A tyrosine sits in a glycine- and proline-containing loop of the target, the probable endolytic peptidoglycan transglycosylase RlpA from a Marinimicrobia bacterium. The site around it mixes aromatic and charged side chains and extends to a histidine-rich tail. The binder is a helical miniprotein of 86 residues.

Target sequence: MVYKGISSYYGPKFHGKLTANGEIFDMYGVTAAHKEFPFNTVTRVTNENNGKSLIIRINDRGPYVGDRILDCSFGAAKKLGFVSEGTAPVKIEILEWGDGEYMHHD

Starting binder sequence: MSEAEKKVKRLFKDKVDRYIDDRGVDALNEKELYKNLKKDIKHLKKYLKKKFKKKGKDYSDEYIDKLLKKLFKEAVKEVKEEYLKQ

Backbone model:
Amino acid sequence: MVYKGISSYYGPKFHGKLTANGEIFDMYGVTAAHKEFPFNTVTRVTNENNGKSLIIRINDRGPYVGDRILDCSFGAAKKLGFVSEGTAPVKIEILEWGDGEYMHHD
Amino acid sequence: MSEAEKKVKRLFKDKVDRYIDDRGVDALNEKELYKNLKKDIKHLKKYLKKKFKKKGKDYSDEYIDKLLKKLFKEAVKEVKEEYLKQ
């Protein structure tokens, strides 16, 4: 499955807070938020402006502004090369649908 | 309040905070956000039931559903209050 849309990123405000699947959000890690993908879904995300790709695991929910499909960690956005732009058009390829695991550490 | 309930409320507070950060506090739609978390809330219900059973408490599905809604409403209230103090 392939999805296309605009990605943004999030970081400092939410660093150390819980993601929607109960993990501690690490803004320097390589993760992303999606409104519907099962948690632990593994994706290949490509920044269509520069062709950079990254394997990103879904561990959070959002974004909630309807014109964005993905919200990367700051670390993922840095590796994809769109931090200064703030957003980028992305292609999302599903490599493996996640198990939906929640709160497994508690 | 149990440790499990505290963790669920903290999770809800963090998700409400992200929603408000994206849309603004005046655009907060409680029902829309809860609906967007519907599949996730199903798993949180299993989590709470498991933790309660470990403590010898076997609450009904209805009780847990009401508890989850209560924790979510409390999370919304607390986050909104935090935003208004700024």

That tyrosine is the target's Tyr64. Each candidate makes one edit to the binder, always on the best design so far. All structures here are computed, and each effect comes from comparing predicted interfaces rather than from measurement.

## Candidate 1: L44F

Is L44F, in the binder's second helix, predicted to gain affinity? No, modelled affinity falls sharply. Leu44 has no consistent contact with the target, yet with phenylalanine there the binder cannot be placed with any confidence. The larger ring may disturb the fit, but there are no reliable contacts to confirm this. The starting design stays.

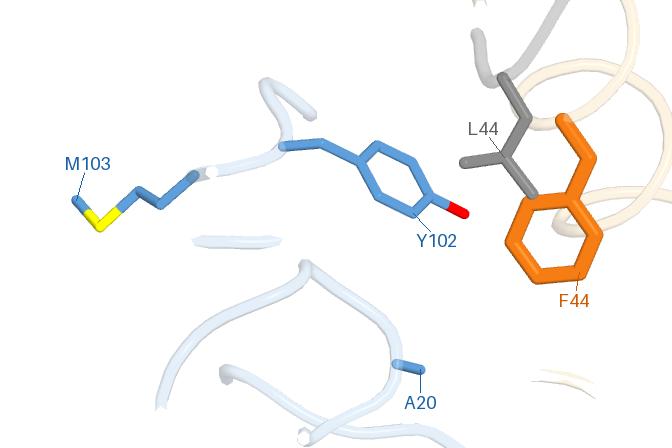
L44F near the target's Ala20, Tyr102 and Met103, with the old side chain in gray, the new one in orange and target residues in blue. These views use one predicted model apiece and draw its polar contacts as dashes; some don't hold up in repeat predictions, and the text doesn't count them.

## Candidate 2: K15Q

Does K15Q, in the first helix, raise, lower or preserve predicted binding? It raises it. Lys15 forms a salt bridge with the target's Asp60, hydrogen-bonds to the Leu18 backbone and rests against Thr19 and Ala20. Glutamine keeps the Ala20 contact and hydrogen-bonds to Asp60 and Tyr64.

The binder's Arg18 already pairs with Asp60, so a neutral polar group may suit this spot better than another positive charge. K15Q is carried forward.

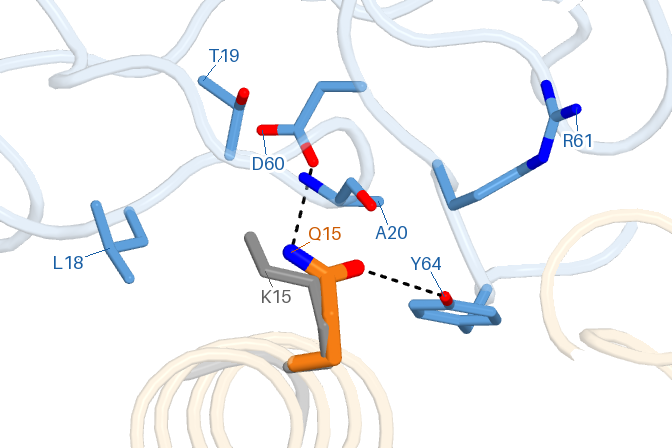
K15Q with the target's Leu18, Thr19, Ala20, Asp60 and Tyr64.

## Candidate 3: K7Y

Is the K7Y variant expected to bind worse than the best design so far? No, it is better. Lys7, early in the first helix, only grazes the target. Tyrosine lies against the target's Leu18, His104 and His105 and hydrogen-bonds to His104, its ring apparently bridging a strand and the tail.

The binder's Leu44 also shifts from Tyr102 to His104, and its Tyr47 gains a hydrogen bond to the His105 backbone, although Gln15 loses its bond to Tyr64. K7Y joins K15Q in the best design so far.

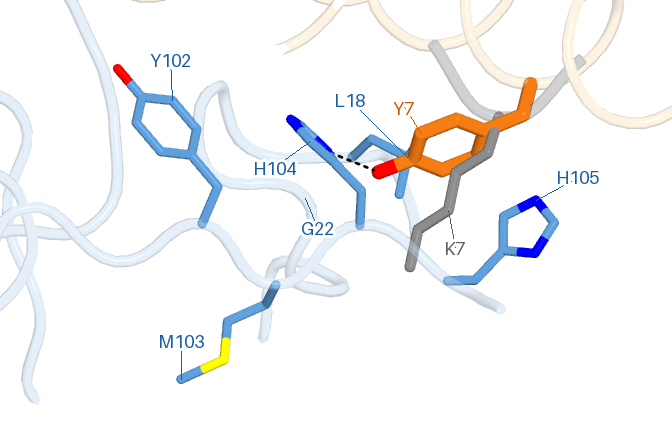
K7Y with the target's Leu18, Gly22, His104 and His105.

## Candidate 4: L44F

With Tyr7 now present, which way does L44F move predicted binding? Downward. Leucine touches the target's His104, whereas phenylalanine meets Tyr102 instead. The ring has now fared worse in both backgrounds, which suggests that leucine's smaller size fits better here. Leu44 stays.

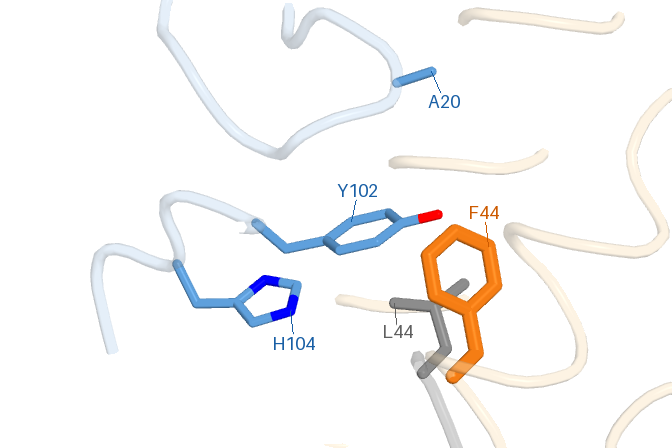
L44F with the target's Ala20, Tyr102 and His104.

## Candidate 5: L11F

Does L11F, in the first helix, bring a gain in computed affinity? No, it brings a large loss. Leu11 only brushes the target, and phenylalanine makes firmer contact with the target's Ala20. However, the binder's Tyr7 loses its hydrogen bond to His104, Leu37 leaves Arg61, and Asp40 leaves Phe39. The ring may fill its own space at its neighbours' expense, and the edit is dropped.

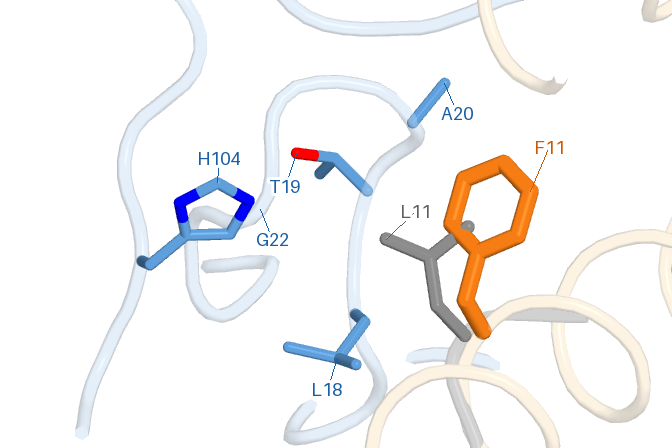
L11F with the target's Leu18, Ala20 and His104.

## Candidate 6: H43R

Is H43R, in the second helix, predicted to strengthen, weaken or preserve binding? It weakens it. His43 rests against the target's Tyr102, while arginine only skims that stretch of the tail. The binder's Asp40 also loses its hold on Tyr102, and Tyr7 its bond to His104. A compact ring probably supports Tyr102 better than a long, flexible chain, so His43 stays.

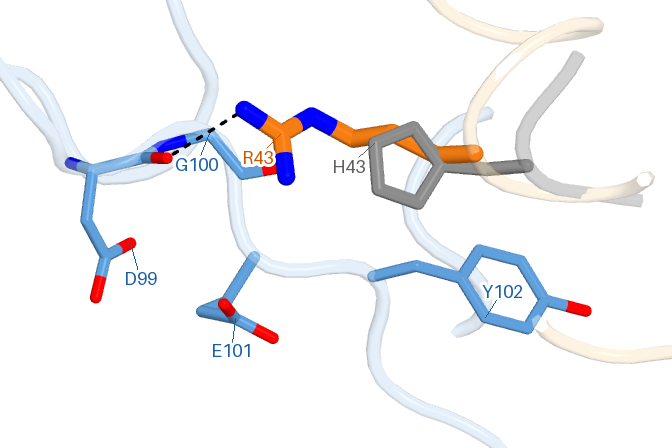
H43R with the target's Gly100, Glu101 and Tyr102.

## Candidate 7: L11I

Does the L11I variant bind worse in the model than the best design so far? Yes, it does. Isoleucine sits more firmly against the target's Leu18 and Ala20 than leucine does, but the binder's Leu44 loses His104, and Lys51 loses its hydrogen bond to the Asp106 backbone. As with phenylalanine, closer contact here accompanies losses along the tail, hinting that leucine's loose fit accommodates its neighbours. Leu11 stays.

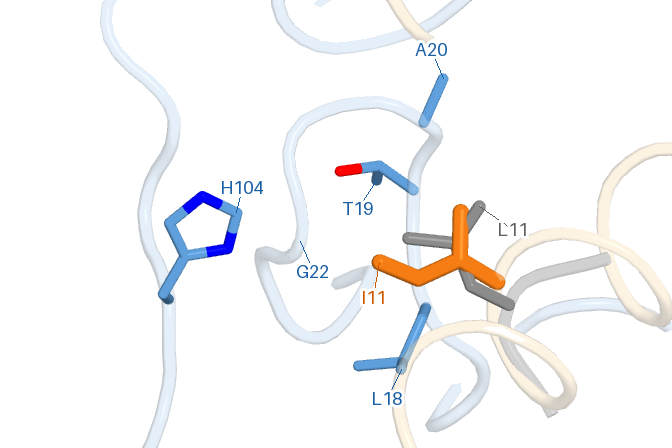
L11I with the target's Leu18, Thr19 and Ala20.

## Candidate 8: R23L

In which direction does R23L, in the first helix, shift expected binding? It shifts it down. Arg23 lies against the target's Tyr64, and leucine touches both Tyr64 and Val65, so the local contacts do not explain the decline. Farther away, the binder's Lys51 loses its bond to the Asp106 backbone. Arg23 is kept.

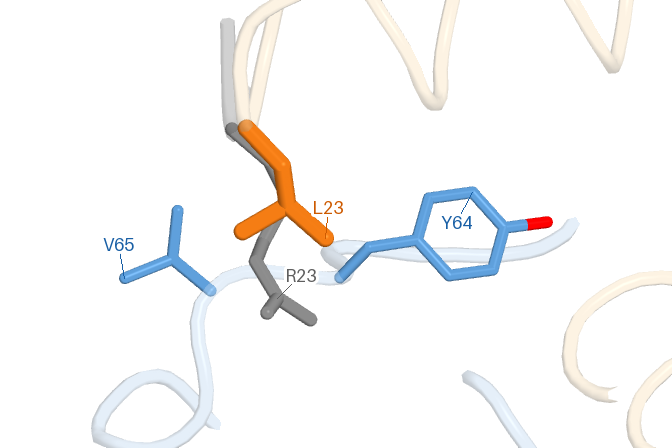
R23L beside the target's Tyr64 and Val65.

## Candidate 9: L33Y

Is L33Y, in the second helix, a gain in predicted affinity? No, affinity is about the same. Leu33 sits against the target's Tyr64, which the new tyrosine hardly reaches. The binder's Tyr7 gains contact with Gly22 and Leu11 with Tyr102, while Leu37 and Asp40 loosen around Arg61. These shifts may roughly cancel, and the edit is not adopted.

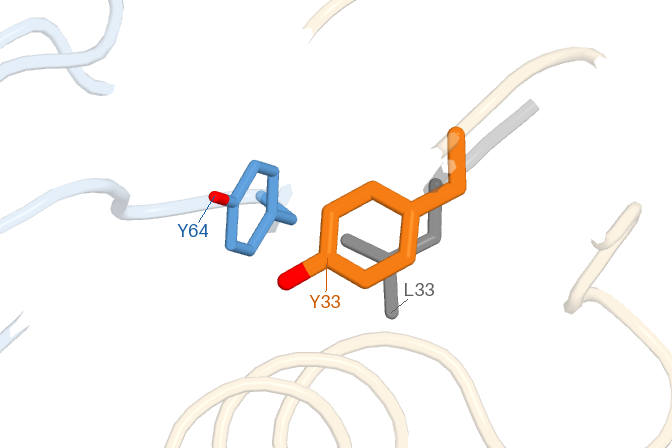
L33Y beside the target's Tyr64.

## Candidate 10: D21S

Does D21S, in the first helix, raise, lower or preserve modelled binding? It roughly preserves it. Serine keeps Asp21's contact with the target's Phe14 but gives up the salt bridge to Lys13. That bridge may be dispensable because the binder's Asp17 also pairs with Lys13, or a new one between its Lys51 and the target's Asp106 may compensate. With no clear gain, Asp21 stays.

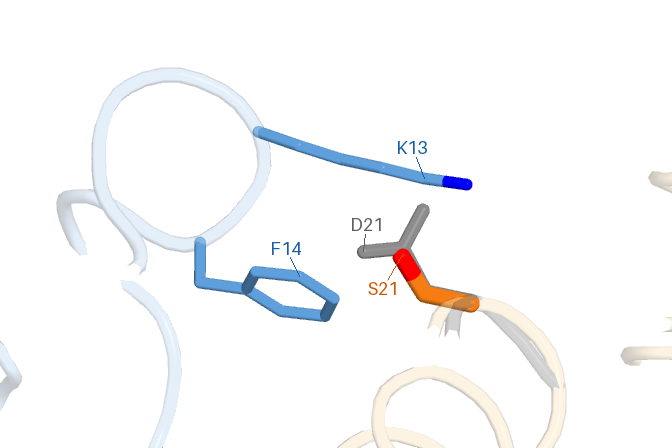
D21S with the target's Lys13 and Phe14.

## Candidate 11: D22L

Is the D22L variant a weaker predicted binder than the best design so far? Yes, it is weaker. Asp22, in the first helix, hydrogen-bonds to the backbone of the target's Tyr64 and touches Tyr64 and Val65, though it lies near the like-charged Asp71. Leucine removes that repulsion and contacts Pro63 and Val65, but its side chain cannot hydrogen-bond. The backbone bond seems worth more than the relief, and Asp22 stays.

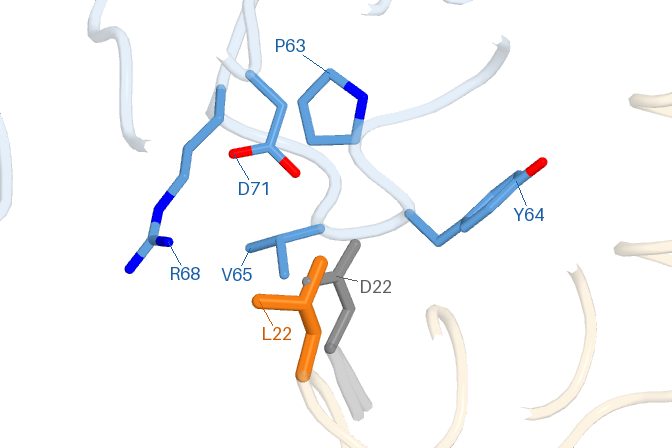
D22L with the target's Pro63, Tyr64, Val65 and Asp71.

## Candidate 12: D14R

Which way does computed binding go with D14R, in the first helix? It deteriorates. Asp14 lies against the target's Lys17 and hydrogen-bonds to the Leu18 backbone. Arginine loses that bond and brings a positive charge next to Lys17, which also loses its salt bridge with the binder's Asp17. Charge repulsion is a likely cause, and the edit is dropped.

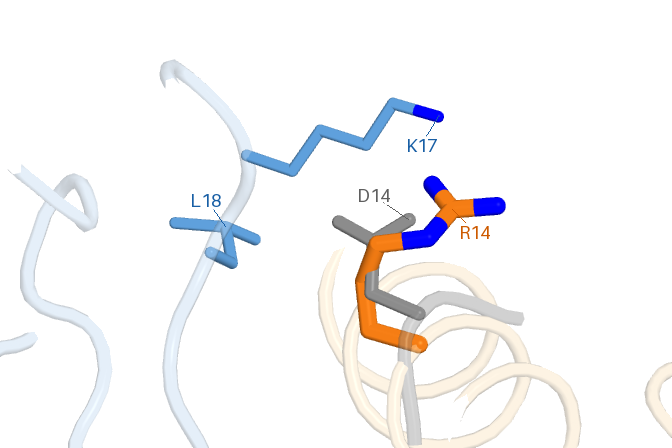
D14R with the target's Lys17 and Leu18.

## Candidate 13: Q15R

Is Q15R expected to improve affinity? No, it reduces it greatly. Arginine recreates the original lysine's contacts with the target, including the Asp60 salt bridge and the bond to the Leu18 backbone. Meanwhile, the binder's Leu33, Leu37 and Asp40 lose contact with Tyr64, Arg61 and Phe39, respectively.

Both long, positive residues fare worse than glutamine, suggesting that this spot favours a shorter, neutral one even with an acid within reach. Gln15 stays.

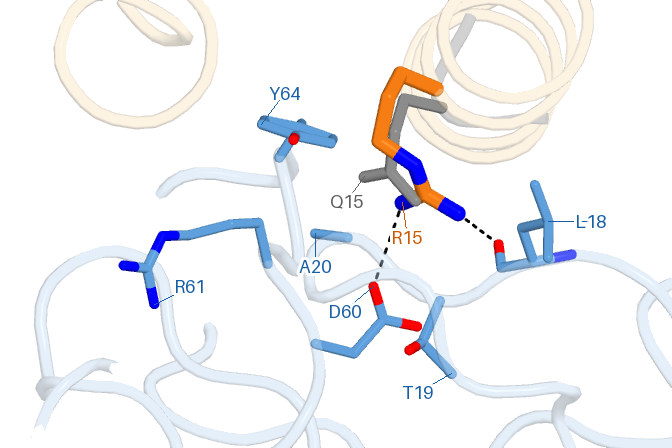
Q15R with the target's Leu18, Ala20, Asp60, Arg61 and Tyr64.

## Candidate 14: R23S

Does R23S raise, lower or maintain predicted binding? It lowers it. Serine falls short of the target's Tyr64 and only grazes Val65, and the binder's Asp22 no longer rests against Tyr64 either. Since leucine reaches Tyr64 and still fares worse, contact alone seems insufficient. Arginine's length or charge may matter beside the aromatic ring, and it is retained.

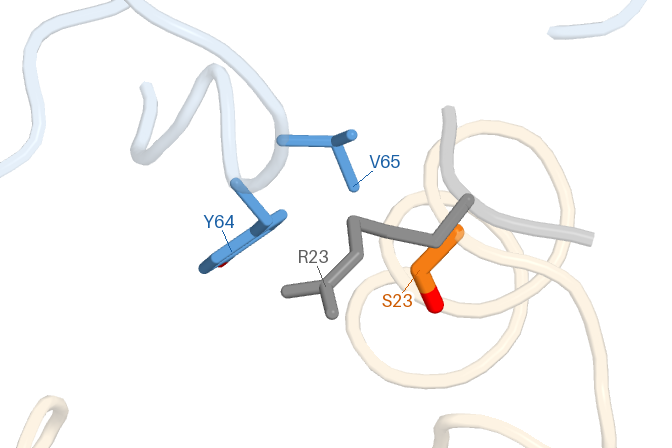
R23S beside the target's Tyr64 and Val65.

## Candidate 15: Y7N

Does the model make the Y7N variant a worse binder than the best design so far? Yes, far worse. Asparagine gives up tyrosine's hydrogen bond to the target's His104 and makes only glancing contact with Leu18 and the tail. The binder's Leu44 loses His104, while Tyr47 and Lys51 lose their bonds to the tail's backbone. Like lysine, asparagine lacks the broad ring that appears to organise this region. Tyr7 stays.

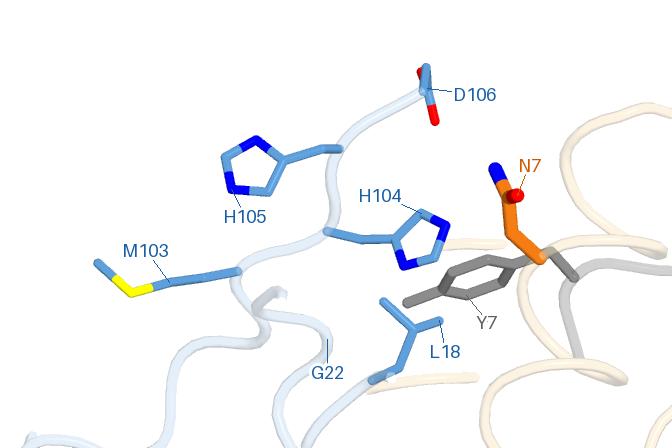
Y7N with the target's Leu18, His104, His105 and Asp106.

## Candidate 16: D40I

In which direction does D40I, in the second helix, take predicted binding? Steeply downward. Asp40 forms a salt bridge with the target's Arg61 and a hydrogen bond with Tyr102. Isoleucine touches Ala20, Phe39 and Tyr102 but supplies neither polar interaction, and the binder's Tyr7, Leu44 and Tyr47 each loosen their grip on the tail. Despite the aromatic surroundings, this spot seems to need a polar partner, so Asp40 stays.

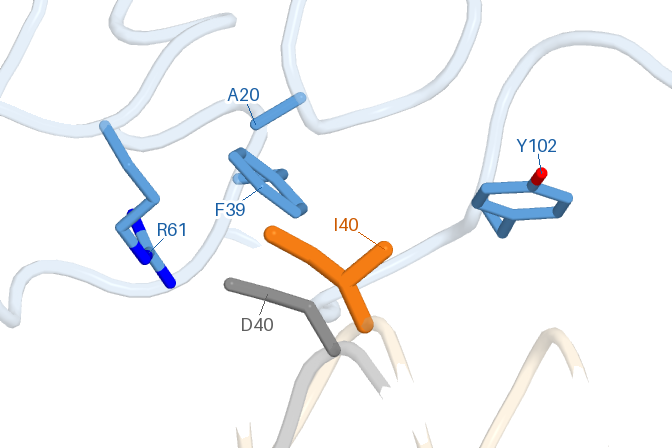
D40I with the target's Ala20, Phe39, Arg61 and Tyr102.

## Candidate 17: Y47I

Does Y47I, in the second helix, yield a gain in modelled affinity? No, affinity drops markedly. Tyr47 lies against the target's His104 and His105 and hydrogen-bonds to the latter's backbone and side chain. Isoleucine makes no lasting contact, and the binder's Tyr7 and Leu44 lose interactions with His104 too. Tyrosine's reach and hydroxyl probably help hold the tail in place, and the edit is dropped.

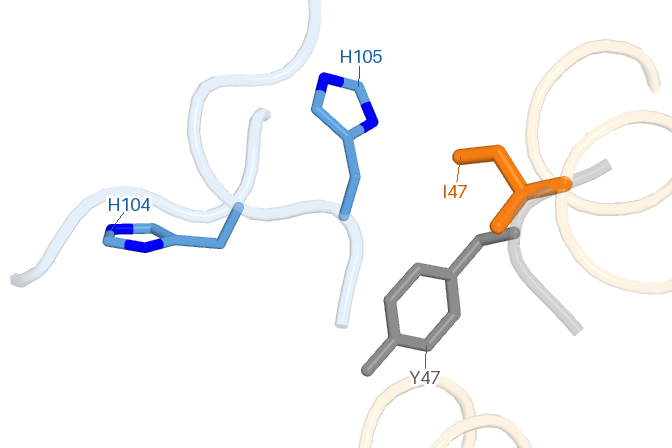
Y47I with the target's His104 and His105.

## What the predictions favour

The best design overall carries K15Q and K7Y. It is predicted to bind far better than the starting design, with a confidently modelled interface.

Final binder sequence: MSEAEKYVKRLFKDQVDRYIDDRGVDALNEKELYKNLKKDIKHLKKYLKKKFKKKGKDYSDEYIDKLLKKLFKEAVKEVKEEYLKQ

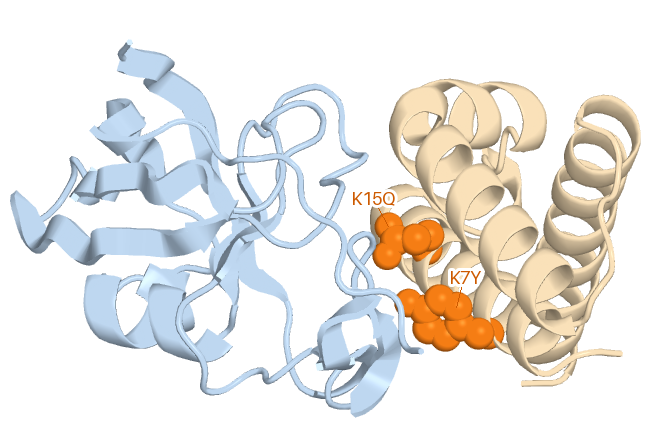
The final complex, with the target in pale blue, the binder in pale orange and the side chains changed by K7Y and K15Q as orange spheres.

Along the target's tail, the predictions favour tyrosines at binder positions 7 and 47, offering rings and hydrogen bonds to His104 and His105, supported by Leu44 and by His43 against Tyr102. The tail is probably flexible, so these contacts deserve some caution.

In the middle of the site, they favour neutral glutamine at position 15 beside the target's Asp60, and aspartate at 40 for Arg61 and Tyr102. The binder's Asp14 and Asp22 hydrogen-bond to the target's backbone, and its Arg23 suits Tyr64. The binder's Arg18 and Asp17 supply salt bridges, though neither is tested by an edit. Positions 21 and 33 each tolerate the one alternative tried.

The predictions argue against positive charge at binder positions 14 and 15, phenylalanine at 11 or 44, isoleucine at 11, and hydrophobic replacements for Asp22 or Asp40. They also discourage judging an edit by its own contacts alone, since added contact in one place often comes with losses elsewhere.